Designing a minibinder against an AbiEii/AbiGii family toxin

The target is a bacterial nucleotidyl transferase of the AbiEii/AbiGii toxin family, and the site poses a problem of mixed chemistry. Methionines, isoleucines, a phenylalanine and a proline offer greasy surface, but they lie among polar side chains, exposed backbone and charges of both signs. A helical binder of 76 residues has to cover the first without stranding the rest.

Target sequence: MKFDPVEICAVLSEESVDFVVLGGFAAVIHGSSLPTEDIDVIPSREWANLERLAHALTRLDAKIRISGDAVATTLDAGFIENMPHMLNLVTKYGDLDLTFTPSGALKDYEAWRAQARQAQLRDGLVVTVASLDDIIASKQAANRPKDQRALPYLESLRDELRRQSNE

Starting binder: MSIDELSDEEWEAIEVLLEELVRIAREYLTEEARKKLNRKFAKIFVRQFFEENDVPLDDELAEELADEFAKKLEKQ

The two are predicted to dock like this:
């Protein structure tokens, strides 16, 4: 199975899903060379958006991912609404992790969107990407072993990007 | 694996994660949604949350922890 996060974003965008890209792929969009094997997004939990998200998930042939296995279930808006924290999926374009309450101070989609920026992934595809500052703060709060390994690099990347912007 | 097979250290780590998941569920699920929560959803919550914290669960342990999660959530 080939991981193609750009195609995942394309389907979400075609269905007009409101979402912010975060995590490792968001760092890649900011210039990170760290490898990533999934894409993390935080979607709006407004009901209309959950309906659009459910339609996008159907197009993606999304299934619940547990220990690398795919578990088929109906992923409608009601199901998504009842997942309080996260919903890890496998799609035909690879792993997609929905995050509703990321670690740290930013509690929801609107908080994550506040400092997000738009990034063009290809002609006709623009996505909203979490700021590198917010990605770093969230990893600091989560403080898992994988976060500890990534943070020094990401902090250096942030500092370099800030220096370039001030020039 | 069953809960009875866990070391004291393993159980302590598991209980911390379980209580954190209960806290999250109480904050983000309405009382109505908590009443609709069934074992299928509870098992998914528990398995995915524990895997994100580097504690993968086999099917039997996931079932037992889903039961404990639901019990803790209902106490309020």
């Amino acid at each position: 199975m080939k991981f193609d996060p750009v195609e995942i974003c394309a389907v979400l965008s075609e269905e007009s899903v409101d979402f912010v890209v975060l995590g490792g792929f968001a760092a890649v969009i900011h210039g990170s060379s760290l490898p990533t094997e999934d894409i993390d997004v935080i979607p709006s939990r407004e009901w209309a958006n959950l309906e659009r998200l459910a339609h996008a998930l159907t197009r993606l042939d999304a299934k619940i991912r547990i220990s690398g296995d795919a578990v088929a279930t109906t992923l409608d808006a009601g199901f998504i609404e009842n997942m309080p924290h996260m919903l890890n999926l496998v799609t035909k374009y690879g792993d997609l992790d929905l995050t509703f309450t990321p670690s740290g101070a930013l509690k929801d989609y609107e908080a994550w969107r506040a400092q997000a920026r738009q990034a063009q992934l290809r002609d006709g595809l623009v996505v909203t990407v979490a700021s590198l500052d917010d990605i770093i703060a969230s990893k600091q709060a989560a403080n898992r072993p994988k976060d500890q390994r990534a943070l020094p690099y990401l902090e250096s990347l942030r500092d370099e990007l800030r220096r370039q912007s001030n020039e | 694996m069953s809960i009875d097979e866990l070391s004291d250290e393993e159980w302590e780590a598991i209980e911390v994660l379980l209580e954190e998941l209960v806290r999250i569920a109480r904050e983000y699920l309405t009382e109505e949604a908590r009443k609709k929560l069934n074992r299928k959803f509870a098992k998914i919550f528990v398995r995915q949350f524990f895997e994100e914290n580097d504690v993968p669960l086999d099917d039997e342990l996931a079932e037992e922890l889903a039961d404990e999660f639901a019990k803790k959530l209902e106490k309020q």

Nothing here is measured in a lab: every structure and every outcome is a computed prediction. Each step makes substitutions in the parent, the best design so far, and is judged against it.

1. In the binder's third helix, Gln48 hydrogen bonds to the backbone of target Arg65 and Asn88. Glu52 packs on target Met86, hydrogen bonds to Asn88 and forms salt bridges with Arg144 and Lys146, though it lies near the like-charged Asp97. Does Gln48Arg+Glu52Gln strengthen the binder's hold? No, predicted binding gets weaker, and the variant cannot be placed reliably. Removing an acid and adding a base near two positive target residues may be the trouble. The parent stays.

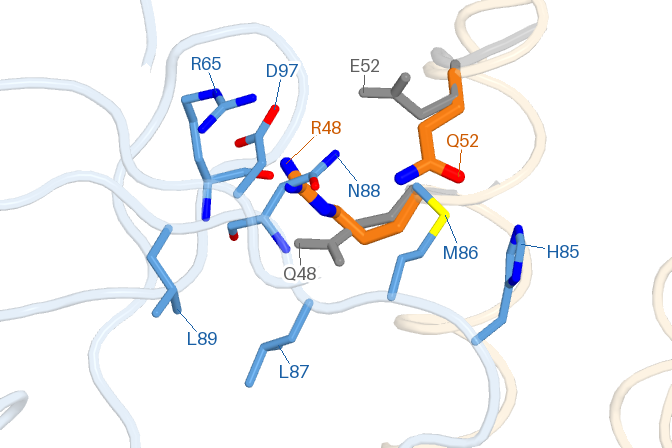
Gln48Arg+Glu52Gln laid onto the parent's pose near target Arg65, Met86, Asn88 and Asp97, with old side chains gray, new ones orange and target residues blue. Here and below, any dashes link polar atoms that lie close in one sampled model; some don't hold up in repeat predictions, and the text doesn't count them.

2. Ile24, in the first helix, rests on target His85. In the third helix, Phe45 covers target Asn82, Met83 and Pro84, and Glu51 hydrogen bonds to the backbone of target Ser67. How would Ile24His+Phe45Met+Glu51Gln change engagement? Modelled engagement is about the same, so the parent stays. His24 keeps His85 and adds a hydrogen bond to target Thr101, Met45 keeps Met83 and Pro84, and Gln51 still bonds to Ser67. Each replacement appears to do much of the old job.

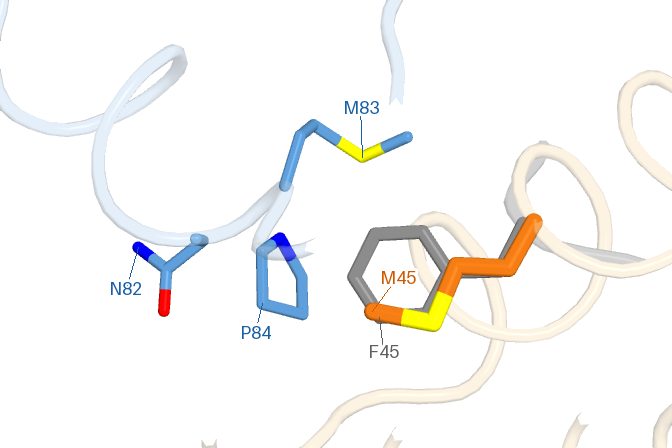
Phe45Met beside target Asn82, Met83 and Pro84.

3. One turn beyond Phe45, binder Phe49 packs on target His85 and Met86, and Glu52 follows with its salt bridges. Which binds more tightly, Phe45Ile+Phe49Pro+Glu52Lys or the parent? The parent is predicted to, and it is kept. The variant has no dependable pose. Proline tends to break a helix, and lysine would bring positive charge toward target Arg144 and Lys146, so either could be responsible.

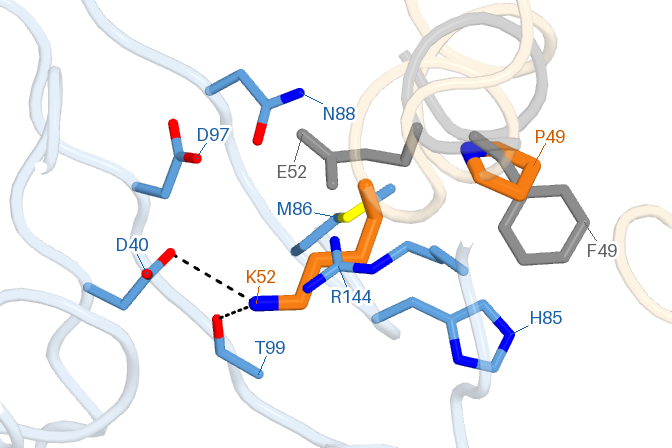
Glu52Lys and Phe49Pro with target His85, Met86, Asn88, Asp97 and Arg144.

4. Tyr28, in the first helix, leans on target Thr101, while Ala33, in the second, only grazes target Asn82. Does Tyr28Asn+Ala33Gln strengthen the hold? Yes, predicted binding improves, and this becomes the parent. Asn28 packs on target Pro84 instead, and Gln33 brushes Glu81 and Asn82. A smaller residue at 28 may let the helix settle against the Pro84 loop, but the credit belongs to the pair.

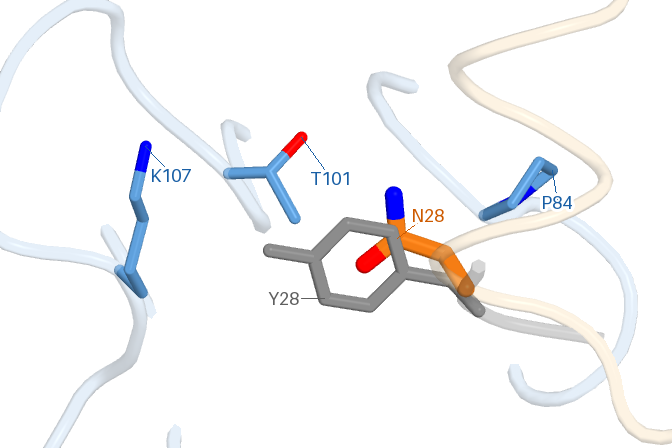
Tyr28Asn with target Pro84, Thr101 and Lys107.

5. Binder Gln48 and Glu52 still make their polar contacts around target Asn88. How would Gln48Leu+Glu52Pro change engagement? Computed engagement weakens greatly, with no trustworthy pose, and the parent stays. Neither new side chain can hydrogen bond, and proline probably distorts the third helix as well.

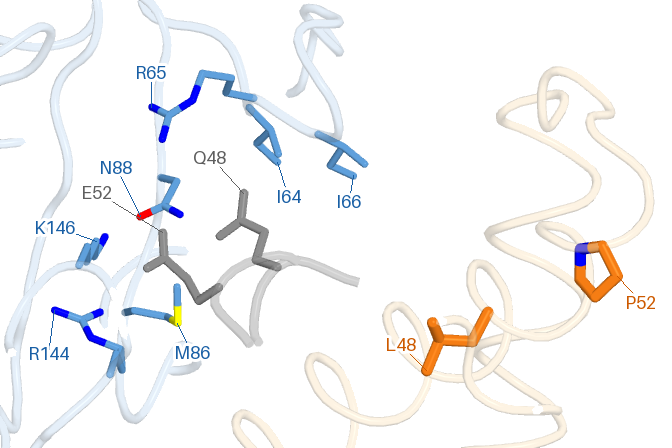
Glu52Pro+Gln48Leu laid onto the parent's pose near target Arg65, Met86, Asn88, Arg144 and Lys146.

6. Binder Ile24 touches target His85, Phe45 now spans target Met83, Pro84 and His85, and Arg47, also in the third helix, packs on target Ile66. Which holds more tightly, Ile24Ser+Phe45Leu+Arg47Val or the parent? The prediction favors the parent, which is retained. Val47 still meets Ile66, but Ser24 hardly reaches the target and Leu45 covers only Met83 and Pro84. Thinner packing around His85 is a plausible cause.

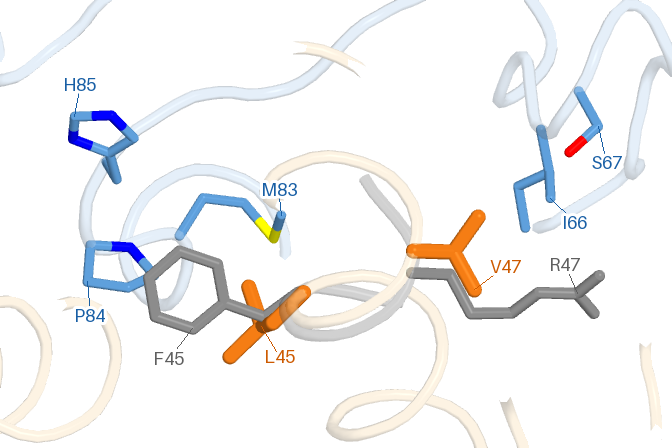
Phe45Leu and Arg47Val with target Ile66, Met83, Pro84 and His85.

7. Phe41, in the third helix, packs on target Phe79 and Asn82. Does Phe41Gln strengthen the hold? Yes, predicted binding is stronger, and the substitution is carried forward. Gln41 packs on target Phe79 and Met83 and hydrogen bonds to the Phe79 backbone, while binder Leu37 gains contact with Asn82. Glutamine likely suits this spot because its carbon stem still packs while its amide satisfies a backbone group, which a phenyl ring cannot do.

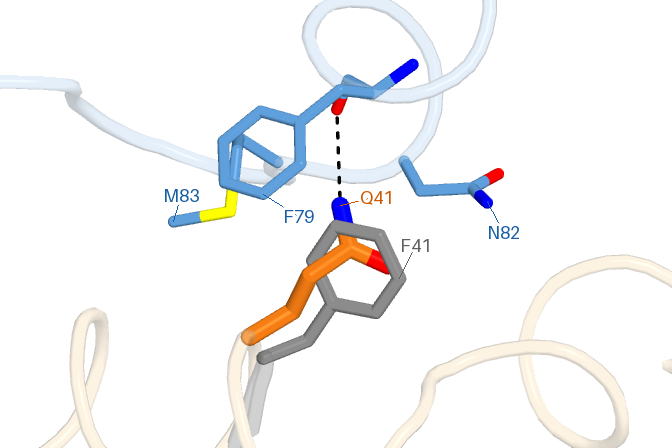
Phe41Gln against target Phe79, Asn82 and Met83.

8. Binder Phe45 now lies on target Pro84, His85 and Met86, Phe49 shares the last two, and Glu52 retains its polar partners. How would Phe45Asp+Phe49Leu+Glu52Ala change engagement? Modelled engagement falls sharply, so the parent stays. Asp45 sits on Met83 and Pro84, while Leu49 and Ala52 touch only Met86. Binder Ala25 and Glu51 gain packing, but Asn28 and Leu37 lose theirs. A charge on greasy surface, less cover for His85 and the missing polar contacts at 52 could all contribute.

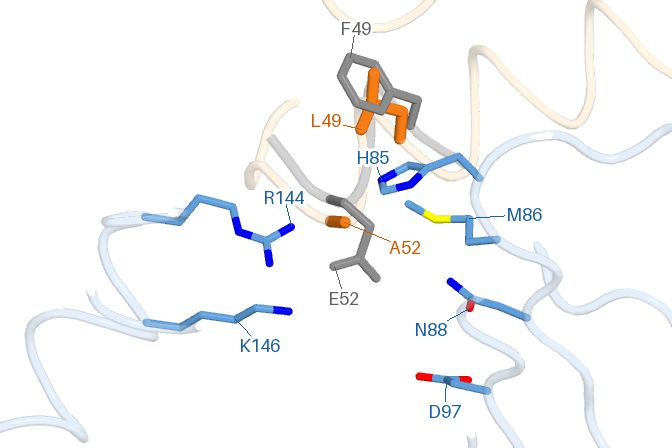
Glu52Ala and Phe49Leu with target His85, Met86, Asn88, Arg144 and Lys146.

9. Lys43, in the third helix, has no lasting contact with the target. Which binds more tightly, Lys43Ile or the parent? Neither; their predictions look equivalent, and the parent stays. Ile43 makes no steady contact either, so its hydrophobic surface presumably has nothing on the target to cover.

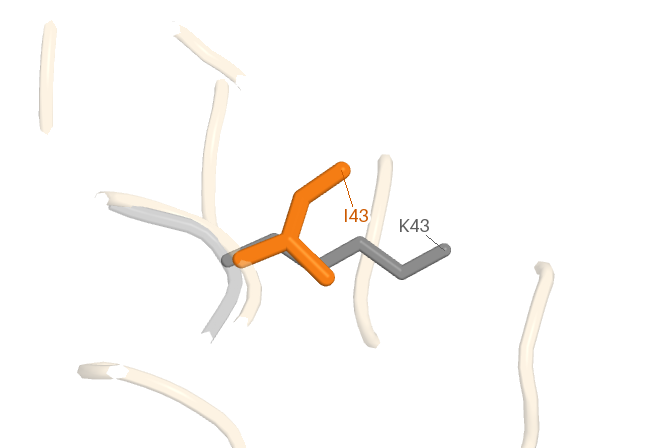
Lys43Ile, with no target residue close enough to be drawn.

10. Binder Asn28 packs on target Pro84, Lys36 in the second helix skims target Asn82, and Phe45 covers target Pro84 through Met86. Does Asn28Leu+Lys36Ser+Phe45Tyr strengthen the hold? No, predicted binding weakens, and the parent stays. Leu28 spreads over Pro84, His85 and Thr101, Ser36 is out of contact, and Tyr45 shifts to Met83, Pro84 and His85. Binder Leu37 leaves Asn82. The contacts do not single out a cause, but wider packing at 28 is no guarantee of improvement.

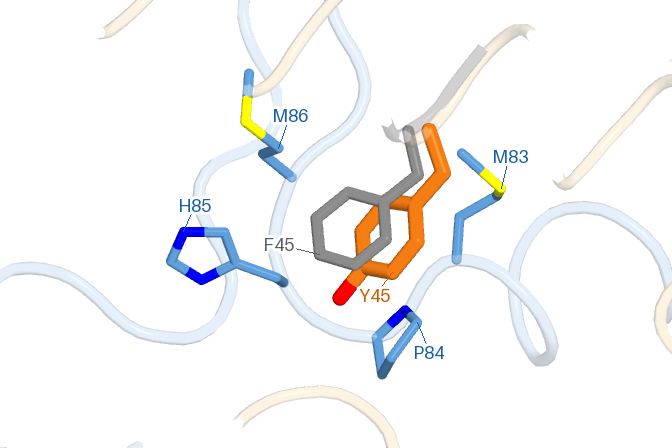
Phe45Tyr with target Met83, Pro84, His85 and Met86.

11. Binder Asn28 has target Pro84 as its one packing partner. How would Asn28Lys change engagement? It weakens computed engagement, so Asn28 stays. Lys28 reaches both Pro84 and Thr101, and binder Ile44 gains target Met83, but Glu52 loses its hydrogen bond to target Asn88. Tyrosine, leucine and lysine at 28 all touch Thr101 and all appear in the poorer design of their comparison, which suggests that a compact residue fits better.

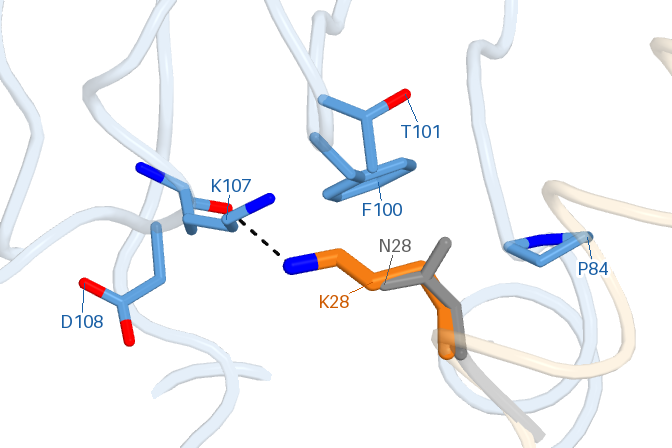
Asn28Lys with target Pro84, Thr101, Lys107 and Asp108.

12. In the third helix, Lys40 hydrogen bonds to target Thr73, and Lys43 remains without a partner. Which binds more tightly, Lys40Arg+Lys43Ile or the parent? They are predicted to be about equal, and the parent stays. Arg40 keeps Thr73 and adds a bond to the backbone of target Ala72, Ile43 stays clear, and binder Ile44 picks up target Phe79. An extra hydrogen bond at the rim may earn little because water competes for it.

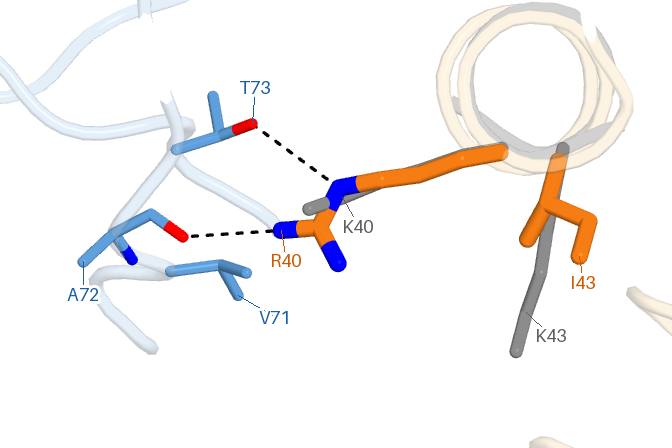
Lys40Arg+Lys43Ile near target Val71, Ala72 and Thr73.

13. Binder Asn28 rests on target Pro84. Gln48 bonds to the backbone of target Arg65 and Asn88 and packs on Met86 and Asn88, while Glu51 bonds to both backbone and side chain of target Ser67. Does Asn28Ala+Gln48Asn+Glu51Arg strengthen the hold? No, predicted binding is far weaker, no pose is convincing, and the parent stays. Asparagine may be too short to bridge the two target strands, though the changes at 28 and 51 could matter as much.

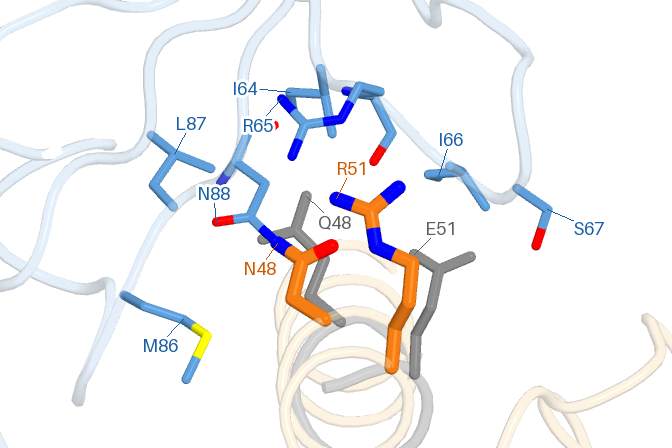
Gln48Asn and Glu51Arg with target Arg65, Ser67, Met86 and Asn88.

14. Binder Glu52 still pairs with target Arg144 and Lys146, contacts Met86 and Asn88, and sits near Asp97. How would Glu52Asp change engagement? Modelled engagement is essentially unchanged, and Glu52 stays. Asp52 keeps Met86 and the Asn88 hydrogen bond but makes neither salt bridge, and binder Glu51 loses a bond to target Ser67. Those salt bridges therefore seem dispensable, perhaps because the shorter acid also escapes repulsion from Asp97.

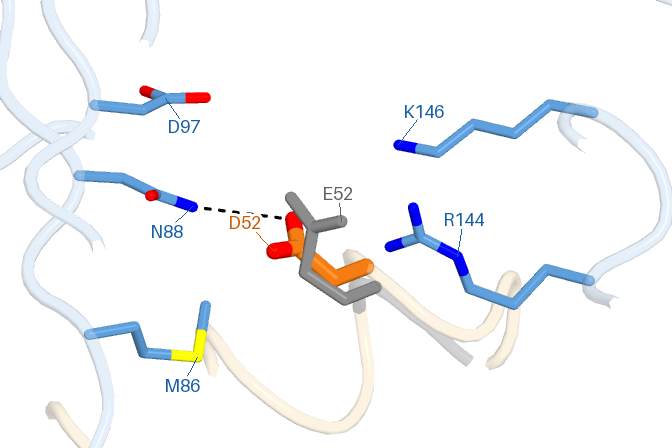
Glu52Asp with target Met86, Asn88, Asp97, Arg144 and Lys146.

15. Binder Lys36 skims target Asn82, Phe45 covers target Pro84, His85 and Met86, and Pro56, in a loop, has no regular target contact. Which binds more tightly, Lys36Arg+Phe45Ile+Pro56Ile or the parent? The variant is predicted to, and it takes over. Ile45 packs on Met83 and Pro84, Ile56 just reaches target Ser67, and Arg36 makes no steady contact. Binder Ala25 gains Pro84 and Ile44 gains target Phe79, while the Leu37 contact with Asn82, the Phe49 contact with Met86 and the Glu52 bond to Asn88 disappear. A smaller residue at 45 may let its neighbors close in, but leucine and methionine there came with no gain, and the three substitutions cannot be separated.

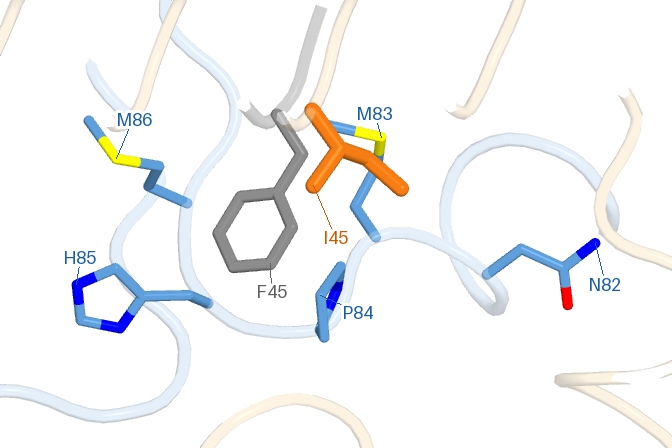
Phe45Ile with target Asn82, Met83, Pro84, His85 and Met86.

The best design overall carries Tyr28Asn+Ala33Gln+Lys36Arg+Phe41Gln+Phe45Ile+Pro56Ile. Its interface is modelled with confidence, and its predicted binding is far better than that of the start.

Final binder: MSIDELSDEEWEAIEVLLEELVRIARENLTEEQRKRLNRKQAKIIVRQFFEENDVILDDELAEELADEFAKKLEKQ

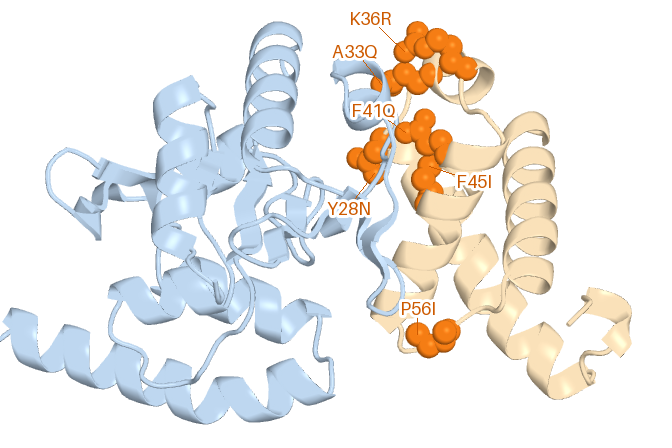
The final complex, with the target pale blue, the binder pale orange and side chains that differ from the start as orange spheres.

The predictions favor a binder that covers the target's stretch from Phe79 to Met86 with snug nonpolar packing, from binder Ile24, Ala25, Leu29, Ile44, Ile45 and Phe49, and meets the backbone around it with amides. Glutamine at binder position 41, bonding to target Phe79, is the one gain traced to a single substitution. A compact asparagine suits position 28 beside target Pro84, and binder Gln33 ends up bonding to the backbone of target Glu81. On the target's strands, the favored designs keep binder Gln48 between Arg65 and Asn88, although it is never changed alone. They also keep a hydrogen-bonding residue at 51 for target Ser67 and an acid of either length at 52 beside target Met86.

The predictions argue against lysine at binder position 28 and, less directly, against other long or bulky residues there. Prolines in the third helix, a charge at 45 and loss of the acid at 52 appear only in poorer designs, always alongside other substitutions. Added grease at 43 or an extra hydrogen bond from 40 is expected to bring little.